The target is a DUF721 domain-containing protein from Candidatus Magasanikbacteria, possibly just one domain of it.

Target sequence: MNSMLDILNSRQNQSALVRGVTAAMIVTAANEILLKRFGKEILEHASAAYVRNETLCIACLSSIAAQEIKLIEQNFLDELNREIPRANLKKIRYLS

Starting antibody Fv, numbered sequentially along each chain: VH: EVQLVQSGAEVKKPGESLKISCKGSGYDFTYYAIGWVRQMPGEGLEWLGIIFIVRSSAKYSPSFQGQVTISVDKSINTAYLHWSSLKASDTAMYFCARDQGVSLDLGFSGNSLDPWGQGTLVTVSS VL: EIQMTQSPSTLSASVGDRVTITCRASQSIKDYLAWYQQKPGKAPKLLIYKDGTLQSGVPSRFSASGSGTEFTLTISGLQPDDFATYYCQQLRTYLTAFGQGTKVEIK

Predicted starting complex, target first:
């Protein structure tokens, strides 16, 4: 019979797996929104990289790409949170 | 339920001004662009220009630069096409259509147009 | 600026026919092309957008292929509802352009 500790560890592993799958879904959806809003060539200038602390991190190869995405930042977050409600993203961090 | 509703048909004389409208509903109007397309009687589709609503920034086809003005009133989700002085050659059907693009500063590709308004027939005759 | 040329300008066909409409670009537009259907007195309707994706509600008898400078729209098993004018549009640049149109008429 499994110990209470084994049960708790299994629940934590499932929670970590759910967080990992959710983060991957968010990054994929974010890149799809970038393609939709800015066209296929946006990925030569920017891409969603990861999620940390309710923050979507977007890698930008140019300040112009970061400026353009920032103009629609709240709309972008709202669209992404609508598609993945549990994401609950609060902001975007632009990485250079 | 995403819709673009255009103002009604117009019959005008040369030299008169005209502003036709395109009202969006069922979506976040400011998160998109509105393009304008002309169709002269019996002819094909001609792109006039586009307005990127977030910045209220209009871009025009070179063939139409200076002949029309594209504008937007964000408070009522409405885009406009405006002539200060109509010509008989302006007689056509005018469509507005939604574009998913938000910027052209990086030379990004355009998007397909969906949905379209029902069209506004403008007739200019003496 | 990128010019779009459609062929044929007019096509006569019967219900059940397979029809093919060609659109050529003056320079490469990769896969950035859309197809529209327009019936008389109506607004154009988006059929296919870039990468060949059918718009929701468009029958599977519509398909598109091509990249670079030559593109085709194919209707497999033409139906009465398909008699209309078809336009391609390049999406490579914001200075977009439509083809001149292809009218599909009943034979």
């Amino acid at each position: 019979m499994n110990s209470m500790l084994d049960i708790l560890n299994s629940r934590q592993n499932q929670s970590a797996l759910v967080r990992g799958v959710t983060a991957a879904m968010i990054v994929t959806a974010a890149n799809e929104i970038l393609l939709k809003r800015f066209g296929k060539e946006i990925l030569e200038h920017a891409s969603a990289a990861y999620v940390r602390n309710e923050t979507l991190c977007i890698a930008c190869l140019s300040s112009i790409a970061a400026q353009e995405i920032k103009l629609i930042e709240q709309n972008f977050l709202d669209e992404l949170n609508r598609e993945i409600p549990r994401a609950n993203l609060k902001k975007i961090r632009y990485l250079s | 339920e995403v819709q673009l509703v255009q103002s009604g048909a117009e019959v005008k004389k040369p030299g008169e001004s005209l502003k036709i409208s395109c009202k969006g509903s069922g979506y976040d109007f400011t998160y998109y662009a509105i393009g304008w397309v002309r169709q002269m009687p019996g002819e094909g589709l001609e792109w006039l220009g586009i307005i990127f609503i977030v910045r209220s920034s209009a871009k025009y086809s070179p063939s139409f630069q200076g002949q029309v003005t594209i504008s937007v009133d964000k408070s009522i989700n409405t885009a406009y096409l405006h002539w200060s002085s109509l010509k008989a050659s302006d007689t056509a059907m005018y469509f507005c259509a939604r574009d998913q693009g938000v910027s052209l500063d990086l030379g990004f590709s355009g998007n397909s147009l969906d949905p379209w308004g029902q069209g506004t027939l403008v007739t200019v005759s003496s | 600026e990128i010019q779009m040329t459609q062929s044929p300008s007019t096509l006569s066909a019967s219900v059940g026919d397979r029809v093919t409409i060609t659109c050529r670009a003056s320079q490469s537009i990769k896969d950035y092309l859309a197809w529209y259907q327009q019936k008389p007195g109506k607004a154009p309707k988006l059929l296919i957008y870039k990468d060949g994706t059918l718009q929701s509600g468009v029958p599977s008898r519509f398909s598109a292929s091509g990249s670079g400078t030559e593109f085709t729209l194919t209707i497999s098993g033409l139906q009465p509802d398909d008699f209309a004018t078809y336009y391609c549009q390049q999406l490579r640049t914001y200075l977009t352009a439509f083809g001149q149109g292809t009218k599909v008429e009943i034979k």

All structures and binding outcomes here are computed predictions, untested by experiment.

Problem: Design 1 mutates heavy-chain Ser109 to Gly in CDR-H3. How does it compare with the start?

Solution: It scores far below, with no reliable pose. The serine only grazes target Phe38, Gly39 and Lys40, so lost contacts explain little. Glycine may make the loop too flexible.

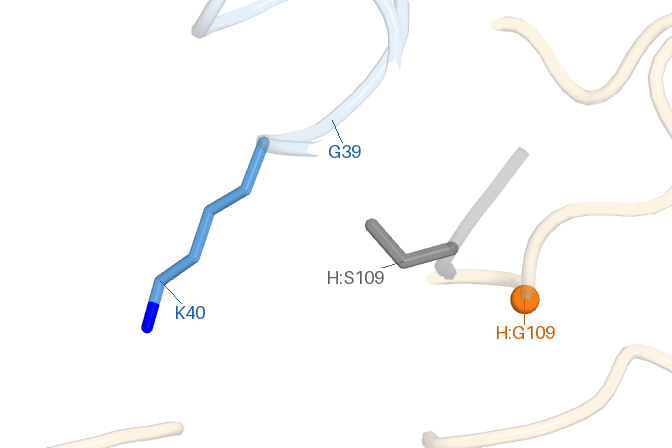
Heavy-chain Ser109 to Gly near target Gly39 and Lys40, with the old side chain gray, the new orange and the target blue. Each close-up shows one of several predicted models, with close polar atoms joined by dashes; only those that persist from model to model count as bonds in the text.

Problem: What follows from mutating heavy-chain Arg55 to Trp in CDR-H2?

Solution: This is predicted to weaken binding greatly, leaving the pose uncertain. The arginine forms a salt bridge with target Glu68 and rests against Leu71. Tryptophan offers bulk but no positive charge, a likely reason for the drop.

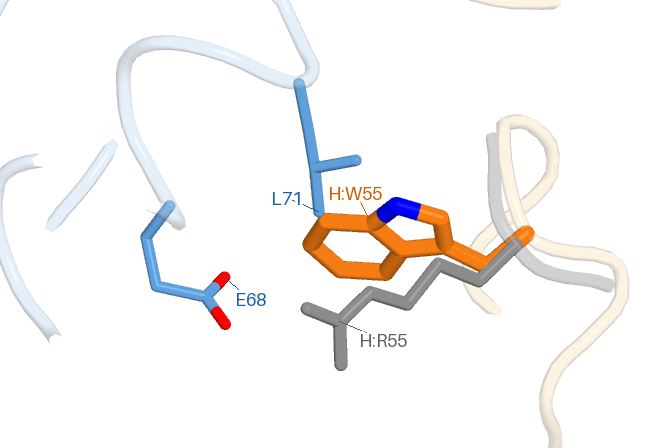
Heavy-chain Arg55 to Trp, overlaid on the earlier pose, with target Glu68 and Leu71.

Problem: How do heavy-chain Asp28 to Arg and Tyr32 to Ala fare with light-chain Arg92 to Ser?

Solution: They come out far behind in the prediction, without a dependable pose. The original residues respectively hydrogen-bond to target Asn75, bond to and lean on Arg37, and pair with Glu41. Any of these losses could matter.

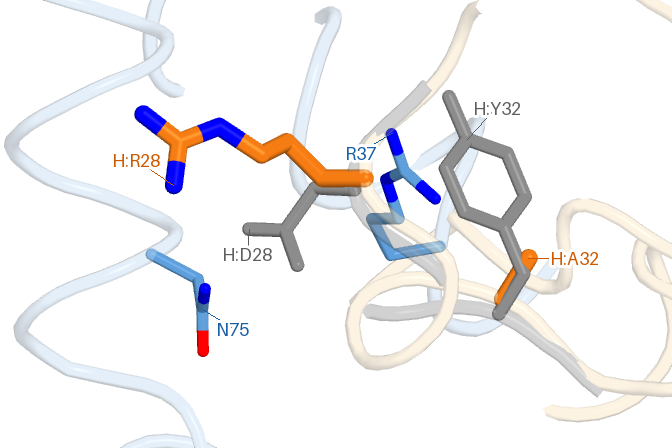
Heavy-chain Asp28 to Arg and Tyr32 to Ala, overlaid on the earlier pose, with target Arg37 and Asn75.

Problem: What about heavy-chain Tyr31 to Pro and Gly101 to Asn, plus light-chain Arg92 to Phe?

Solution: The design scores far below the start and cannot be placed confidently. Heavy-chain Tyr31, in CDR-H1, lies against target Arg37, Ile72, Asn75 and Glu79, hydrogen-bonding to Arg37 and Glu79. Proline cannot span that surface, though the other mutations may contribute.

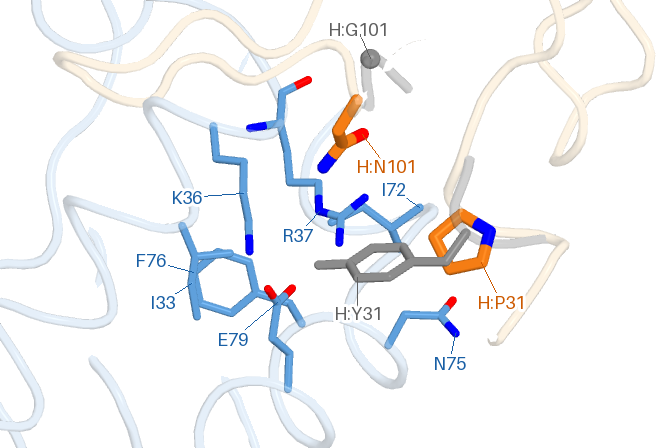
Heavy-chain Tyr31 to Pro and Gly101 to Asn, overlaid on the earlier pose, with target Lys36, Arg37, Ile72 and Glu79.

Problem: Heavy-chain Asp28 to Leu, Leu106 to Phe and Ser109 to Thr join light-chain Arg92 to Lys. What happens?

Solution: Predicted binding weakens sharply, and no clear pose emerges. Leucine cannot keep the hydrogen bond to target Asn75, and phenylalanine may crowd Ile64 and Ala65, where heavy-chain Leu106 sits. The effects cannot be separated.

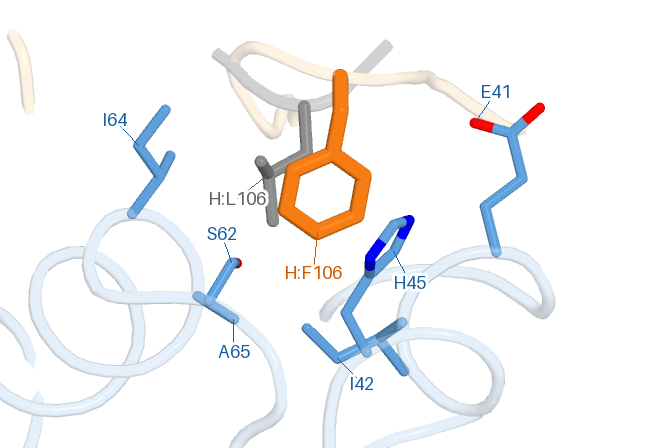
Heavy-chain Leu106 to Phe near target Ile42, Ile64 and Ala65.

Problem: How does light-chain Arg92 to Tyr, in CDR-L3, do alone?

Solution: It is predicted to strengthen binding greatly and becomes the running best. A salt bridge with target Glu41 gives way to contact with Lys40 and a backbone hydrogen bond to it. A ring can nestle against lysine's long carbon chain, which apparently outweighs the lost bridge and two lost CDR-H3 contacts, with target Ile72 and Glu68.

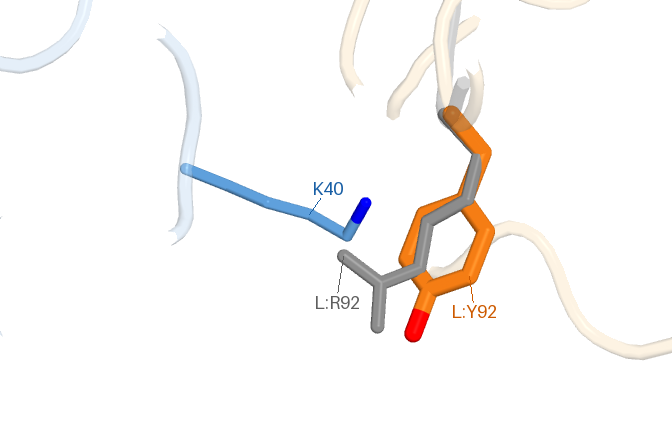
Light-chain Arg92 to Tyr beside target Lys40, with the old binder overlaid on the new pose.

Problem: With light-chain Tyr92 retained, what do heavy-chain Ser57 to Ala, Gln100 to Glu and Gly101 to Leu do?

Solution: They come out ahead in the prediction and form the new running best. Heavy-chain Glu100 keeps glutamine's contacts and adds salt bridges with target Lys36 and Arg37, despite the like charge of nearby Glu79. Heavy-chain Leu101 gains hydrophobic contact with target Phe38, while position 57 has no steady contact either way. Charge pairing and packing may both help.

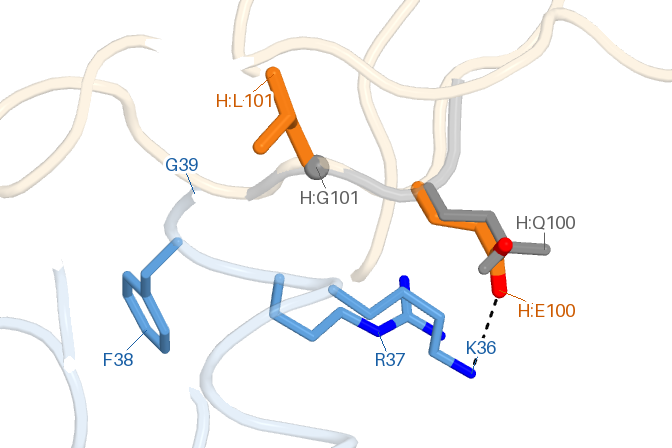
Heavy-chain Gln100 to Glu and Gly101 to Leu, with target Lys36, Arg37 and Phe38.

Problem: The next design has heavy-chain Arg55 to Ser, Glu100 to Asp, Asp105 to Gly and Asn111 to Val. Where does it land?

Solution: It scores far below the running best, with an unresolved pose. Serine cannot form the salt bridge with target Glu68, nor valine the side-chain hydrogen bond to Lys36's backbone. The shorter aspartate may also reach target Lys36 and Arg37 poorly.

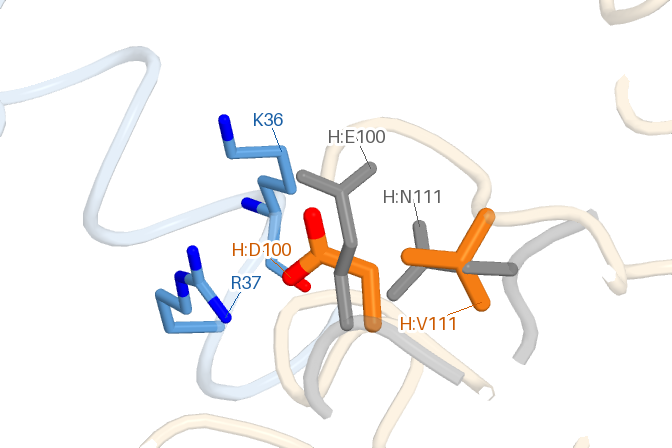
Heavy-chain Glu100 to Asp and Asn111 to Val, overlaid on the earlier pose, with target Lys36 and Arg37.

Problem: What is expected from heavy-chain Arg55 to Gln and Glu100 to Gly, with light-chain Tyr92 to Lys?

Solution: The design falls far behind in the prediction and lacks a trustworthy pose. It removes the charges that pair with target Glu68, Lys36 and Arg37, and puts a positive charge near Lys40. Each is plausibly harmful.

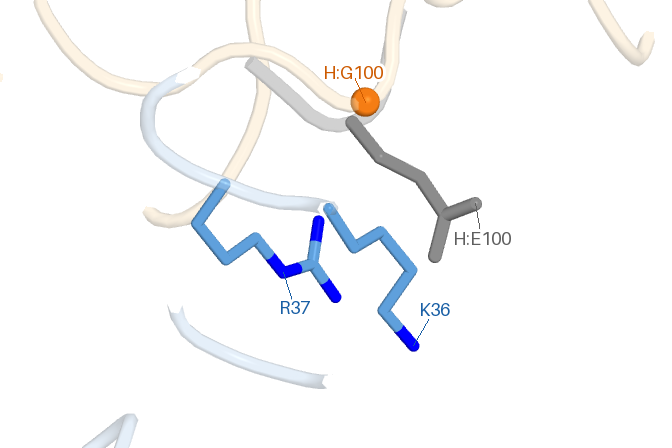
Heavy-chain Glu100 to Gly beside target Lys36 and Arg37.

Problem: How do heavy-chain Tyr32 to Glu, Glu100 to Asp and Ser109 to Gln perform?

Solution: They are predicted to weaken binding greatly, and the placement is unreliable. The ring against target Arg37 goes, and the acid serving Lys36 and Arg37 shortens. Heavy-chain Ser109 now hydrogen-bonds to target Lys40's backbone, where glutamine may be too long.

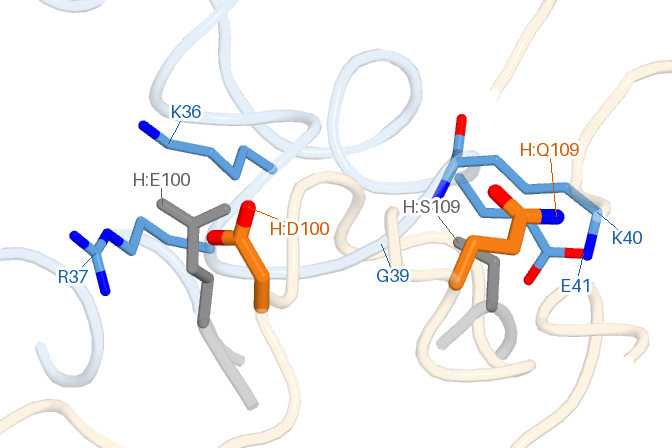
Heavy-chain Glu100 to Asp and Ser109 to Gln, overlaid on the earlier pose, with target Lys36, Arg37 and Lys40.

Problem: What results from heavy-chain Tyr31 to Asp, Val54 to Ala, Ser103 to His and Gly107 to Val?

Solution: This design scores far below the running best, with no settled pose. Aspartate replaces a well-packed ring with a charge that may repel target Glu79, and alanine offers Leu71 less surface. Heavy-chain Ser103 touches target Phe38 and hydrogen-bonds to Glu68, where histidine may not fit.

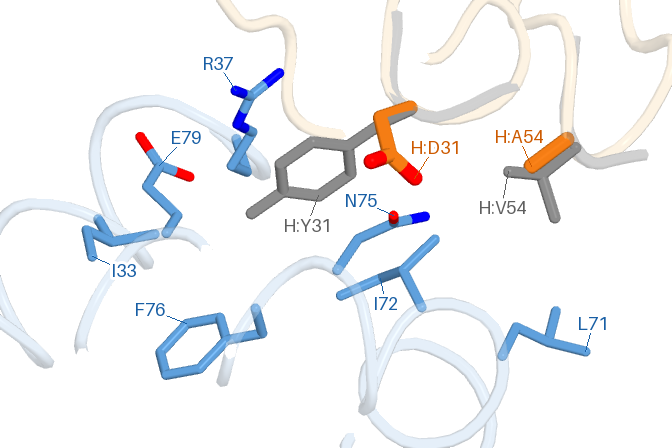
Heavy-chain Tyr31 to Asp and Val54 to Ala, overlaid on the earlier pose, with target Arg37, Leu71 and Glu79.

Problem: How does heavy-chain Asp105 to Val, in CDR-H3, fare by itself?

Solution: It comes out far behind in the prediction. Valine removes a like-charge pairing with target Glu68 and touches Ile64 instead, while heavy-chain Leu106 loses contact with target Ile42. The loop may shift, but these contacts do not readily explain so large a drop.

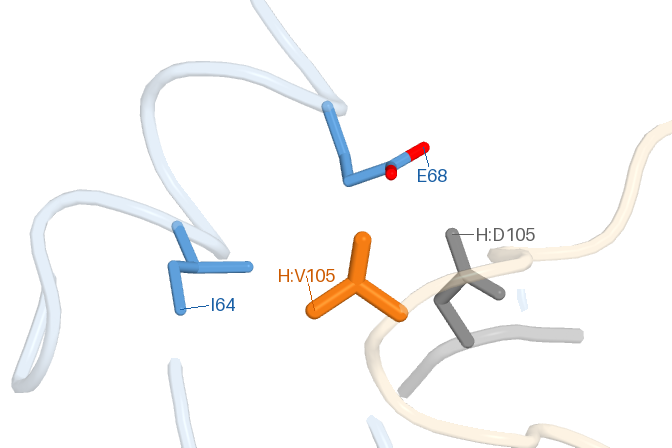
Heavy-chain Asp105 to Val, with target Ile64 and Glu68.

Problem: What about heavy-chain Asp105 to Thr and Gly107 to Tyr, with light-chain Tyr32 to Leu?

Solution: The design scores below the running best. Threonine hydrogen-bonds to target Glu68, and the new tyrosine meets Phe38, Glu41, Ile42 and His45. However, light-chain Leu32 only brushes target Lys40, heavy-chain Tyr31 loses a hydrogen bond to target Arg37, and heavy-chain Leu106 trades target Ile42 and Glu68 for Ile64. The new contacts seem not to compensate.

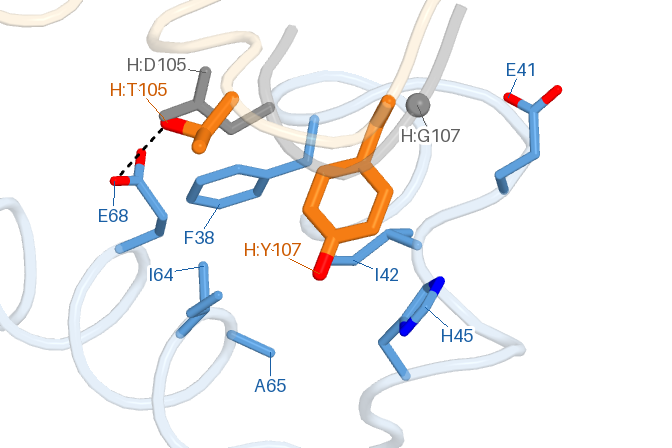
Heavy-chain Gly107 to Tyr and Asp105 to Thr, with target Phe38, Glu41, Ile42, His45 and Glu68.

Problem: Heavy-chain Leu101 to Gln and Phe108 to Trp accompany light-chain Tyr32 to Phe and Tyr92 to Met. What changes?

Solution: Predicted binding stays about level, and the running best stands. Contact with target Phe38 fades, as does light-chain contact with Lys40. Meanwhile, heavy-chain Trp108 makes a backbone hydrogen bond with target Lys40, and heavy-chain Ser109 switches to the backbone of target Leu35 and Lys36. Gains and losses may cancel.

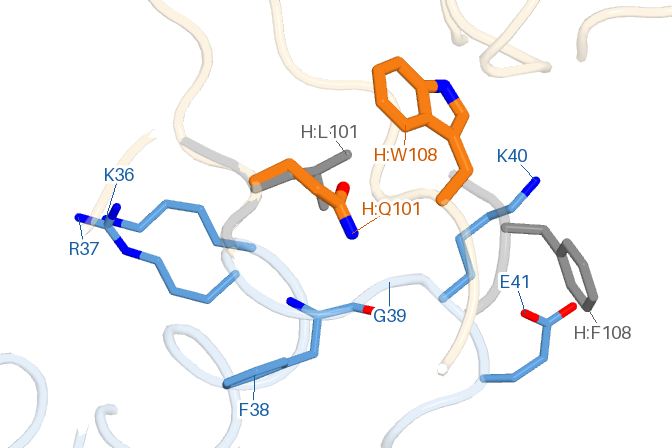
Heavy-chain Leu101 to Gln and Phe108 to Trp, with target Phe38, Lys40 and Glu41.

Problem: How do heavy-chain Tyr31 to Thr, Tyr32 to Asn, Ser103 to Arg and Ser109 to Asn compare?

Solution: They score far below the running best, giving no convincing pose. Both rings against target Arg37 vanish, and larger residues replace the serines that bond to Glu68 and Lys40. Lost packing and crowding are both possible causes.

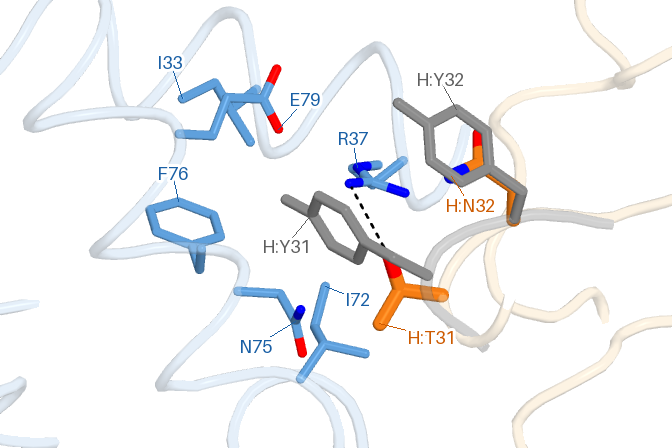
Heavy-chain Tyr31 to Thr and Tyr32 to Asn, with target Arg37, Ile72, Asn75 and Glu79.

Problem: What follows from heavy-chain Tyr31 to Ser, Ser103 to His, Phe108 to Met and Asn111 to Asp?

Solution: Predicted binding weakens greatly, and the pose is doubtful. Serine is too small to span target Arg37 to Glu79. Aspartate also lacks the amide group that probably donates the hydrogen bond to target Lys36's backbone. No single cause is isolated.

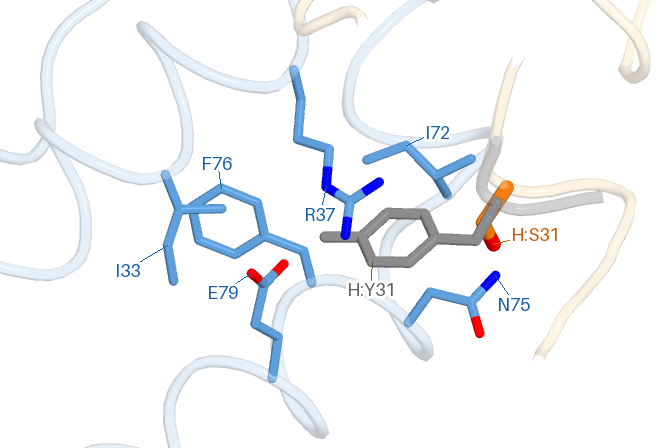
Heavy-chain Tyr31 to Ser, overlaid on the earlier pose, with target Arg37, Ile72 and Glu79.

Problem: How do heavy-chain Ala33 to Ser, Leu104 to Asn, Asp105 to Val and Phe108 to Leu fare?

Solution: They come out ahead in the prediction and become the running best. Heavy-chain Leu108 keeps contact with target Glu41 and adds a backbone hydrogen bond to it. Heavy-chain Val105 rests against target Glu68 without charge repulsion, while positions 33 and 104 have no steady contacts before or after. Since valine alone does badly, its effect seems to depend on the accompanying mutations.

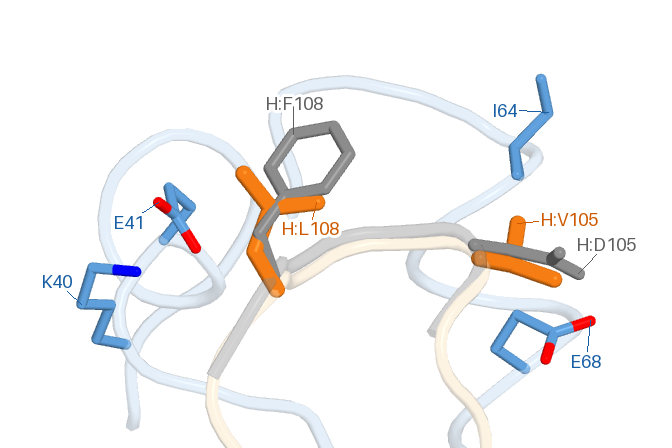
Heavy-chain Phe108 to Leu and Asp105 to Val, with target Glu41 and Glu68.

This design is the overall best, scoring far above the start with a confidently modelled interface. It carries light-chain Tyr92 and heavy-chain Ser33, Ala57, Glu100, Leu101, Asn104, Val105 and Leu108.

Final sequence: VH: EVQLVQSGAEVKKPGESLKISCKGSGYDFTYYSIGWVRQMPGEGLEWLGIIFIVRSAAKYSPSFQGQVTISVDKSINTAYLHWSSLKASDTAMYFCARDELVSNVLGLSGNSLDPWGQGTLVTVSS VL: EIQMTQSPSTLSASVGDRVTITCRASQSIKDYLAWYQQKPGKAPKLLIYKDGTLQSGVPSRFSASGSGTEFTLTISGLQPDDFATYYCQQLYTYLTAFGQGTKVEIK

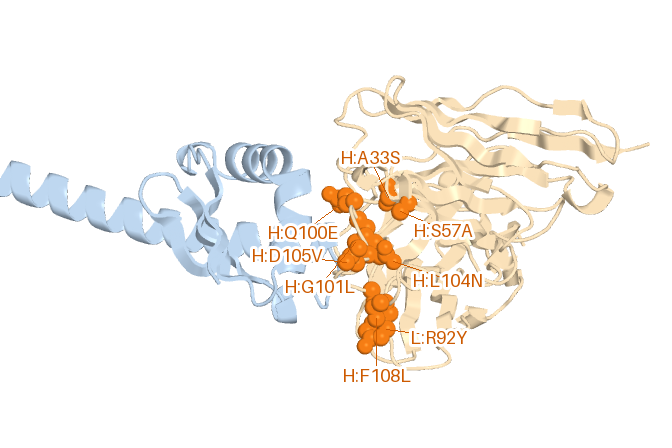
The final complex, with the target pale blue, the binder pale orange and side chains that differ from the start as orange spheres.

The predictions favor a binder that grips the helix end and loop from target Lys36 to Glu41. In the heavy chain, that means glutamate at 100 for target Lys36 and Arg37, leucine at 101 for Phe38, and Ser109 and Asn111 bonding to the target's backbone. Heavy-chain Val102, Gly107 and Leu108 add backbone hydrogen bonds. Light-chain tyrosines at 32 and 92 suit target Lys40, although one combination replaces both without predicted loss.

Along the neighboring helices, the predictions favor heavy-chain Tyr31 across target Arg37, Ile72, Asn75 and Glu79, with heavy-chain Tyr32 also on that arginine. Heavy-chain Arg55 and Ser103 supply a positive charge and a hydroxyl for target Glu68, and heavy-chain Leu106 covers target Ile42 and Ala65.

On the heavy chain, single mutations argue against tryptophan at 55, glycine at 109 and valine at 105 without its companions. Replacing Tyr31, Tyr32 or Glu100, or enlarging Ser103 or Ser109, also looks unfavorable, though that evidence comes only from combined mutations.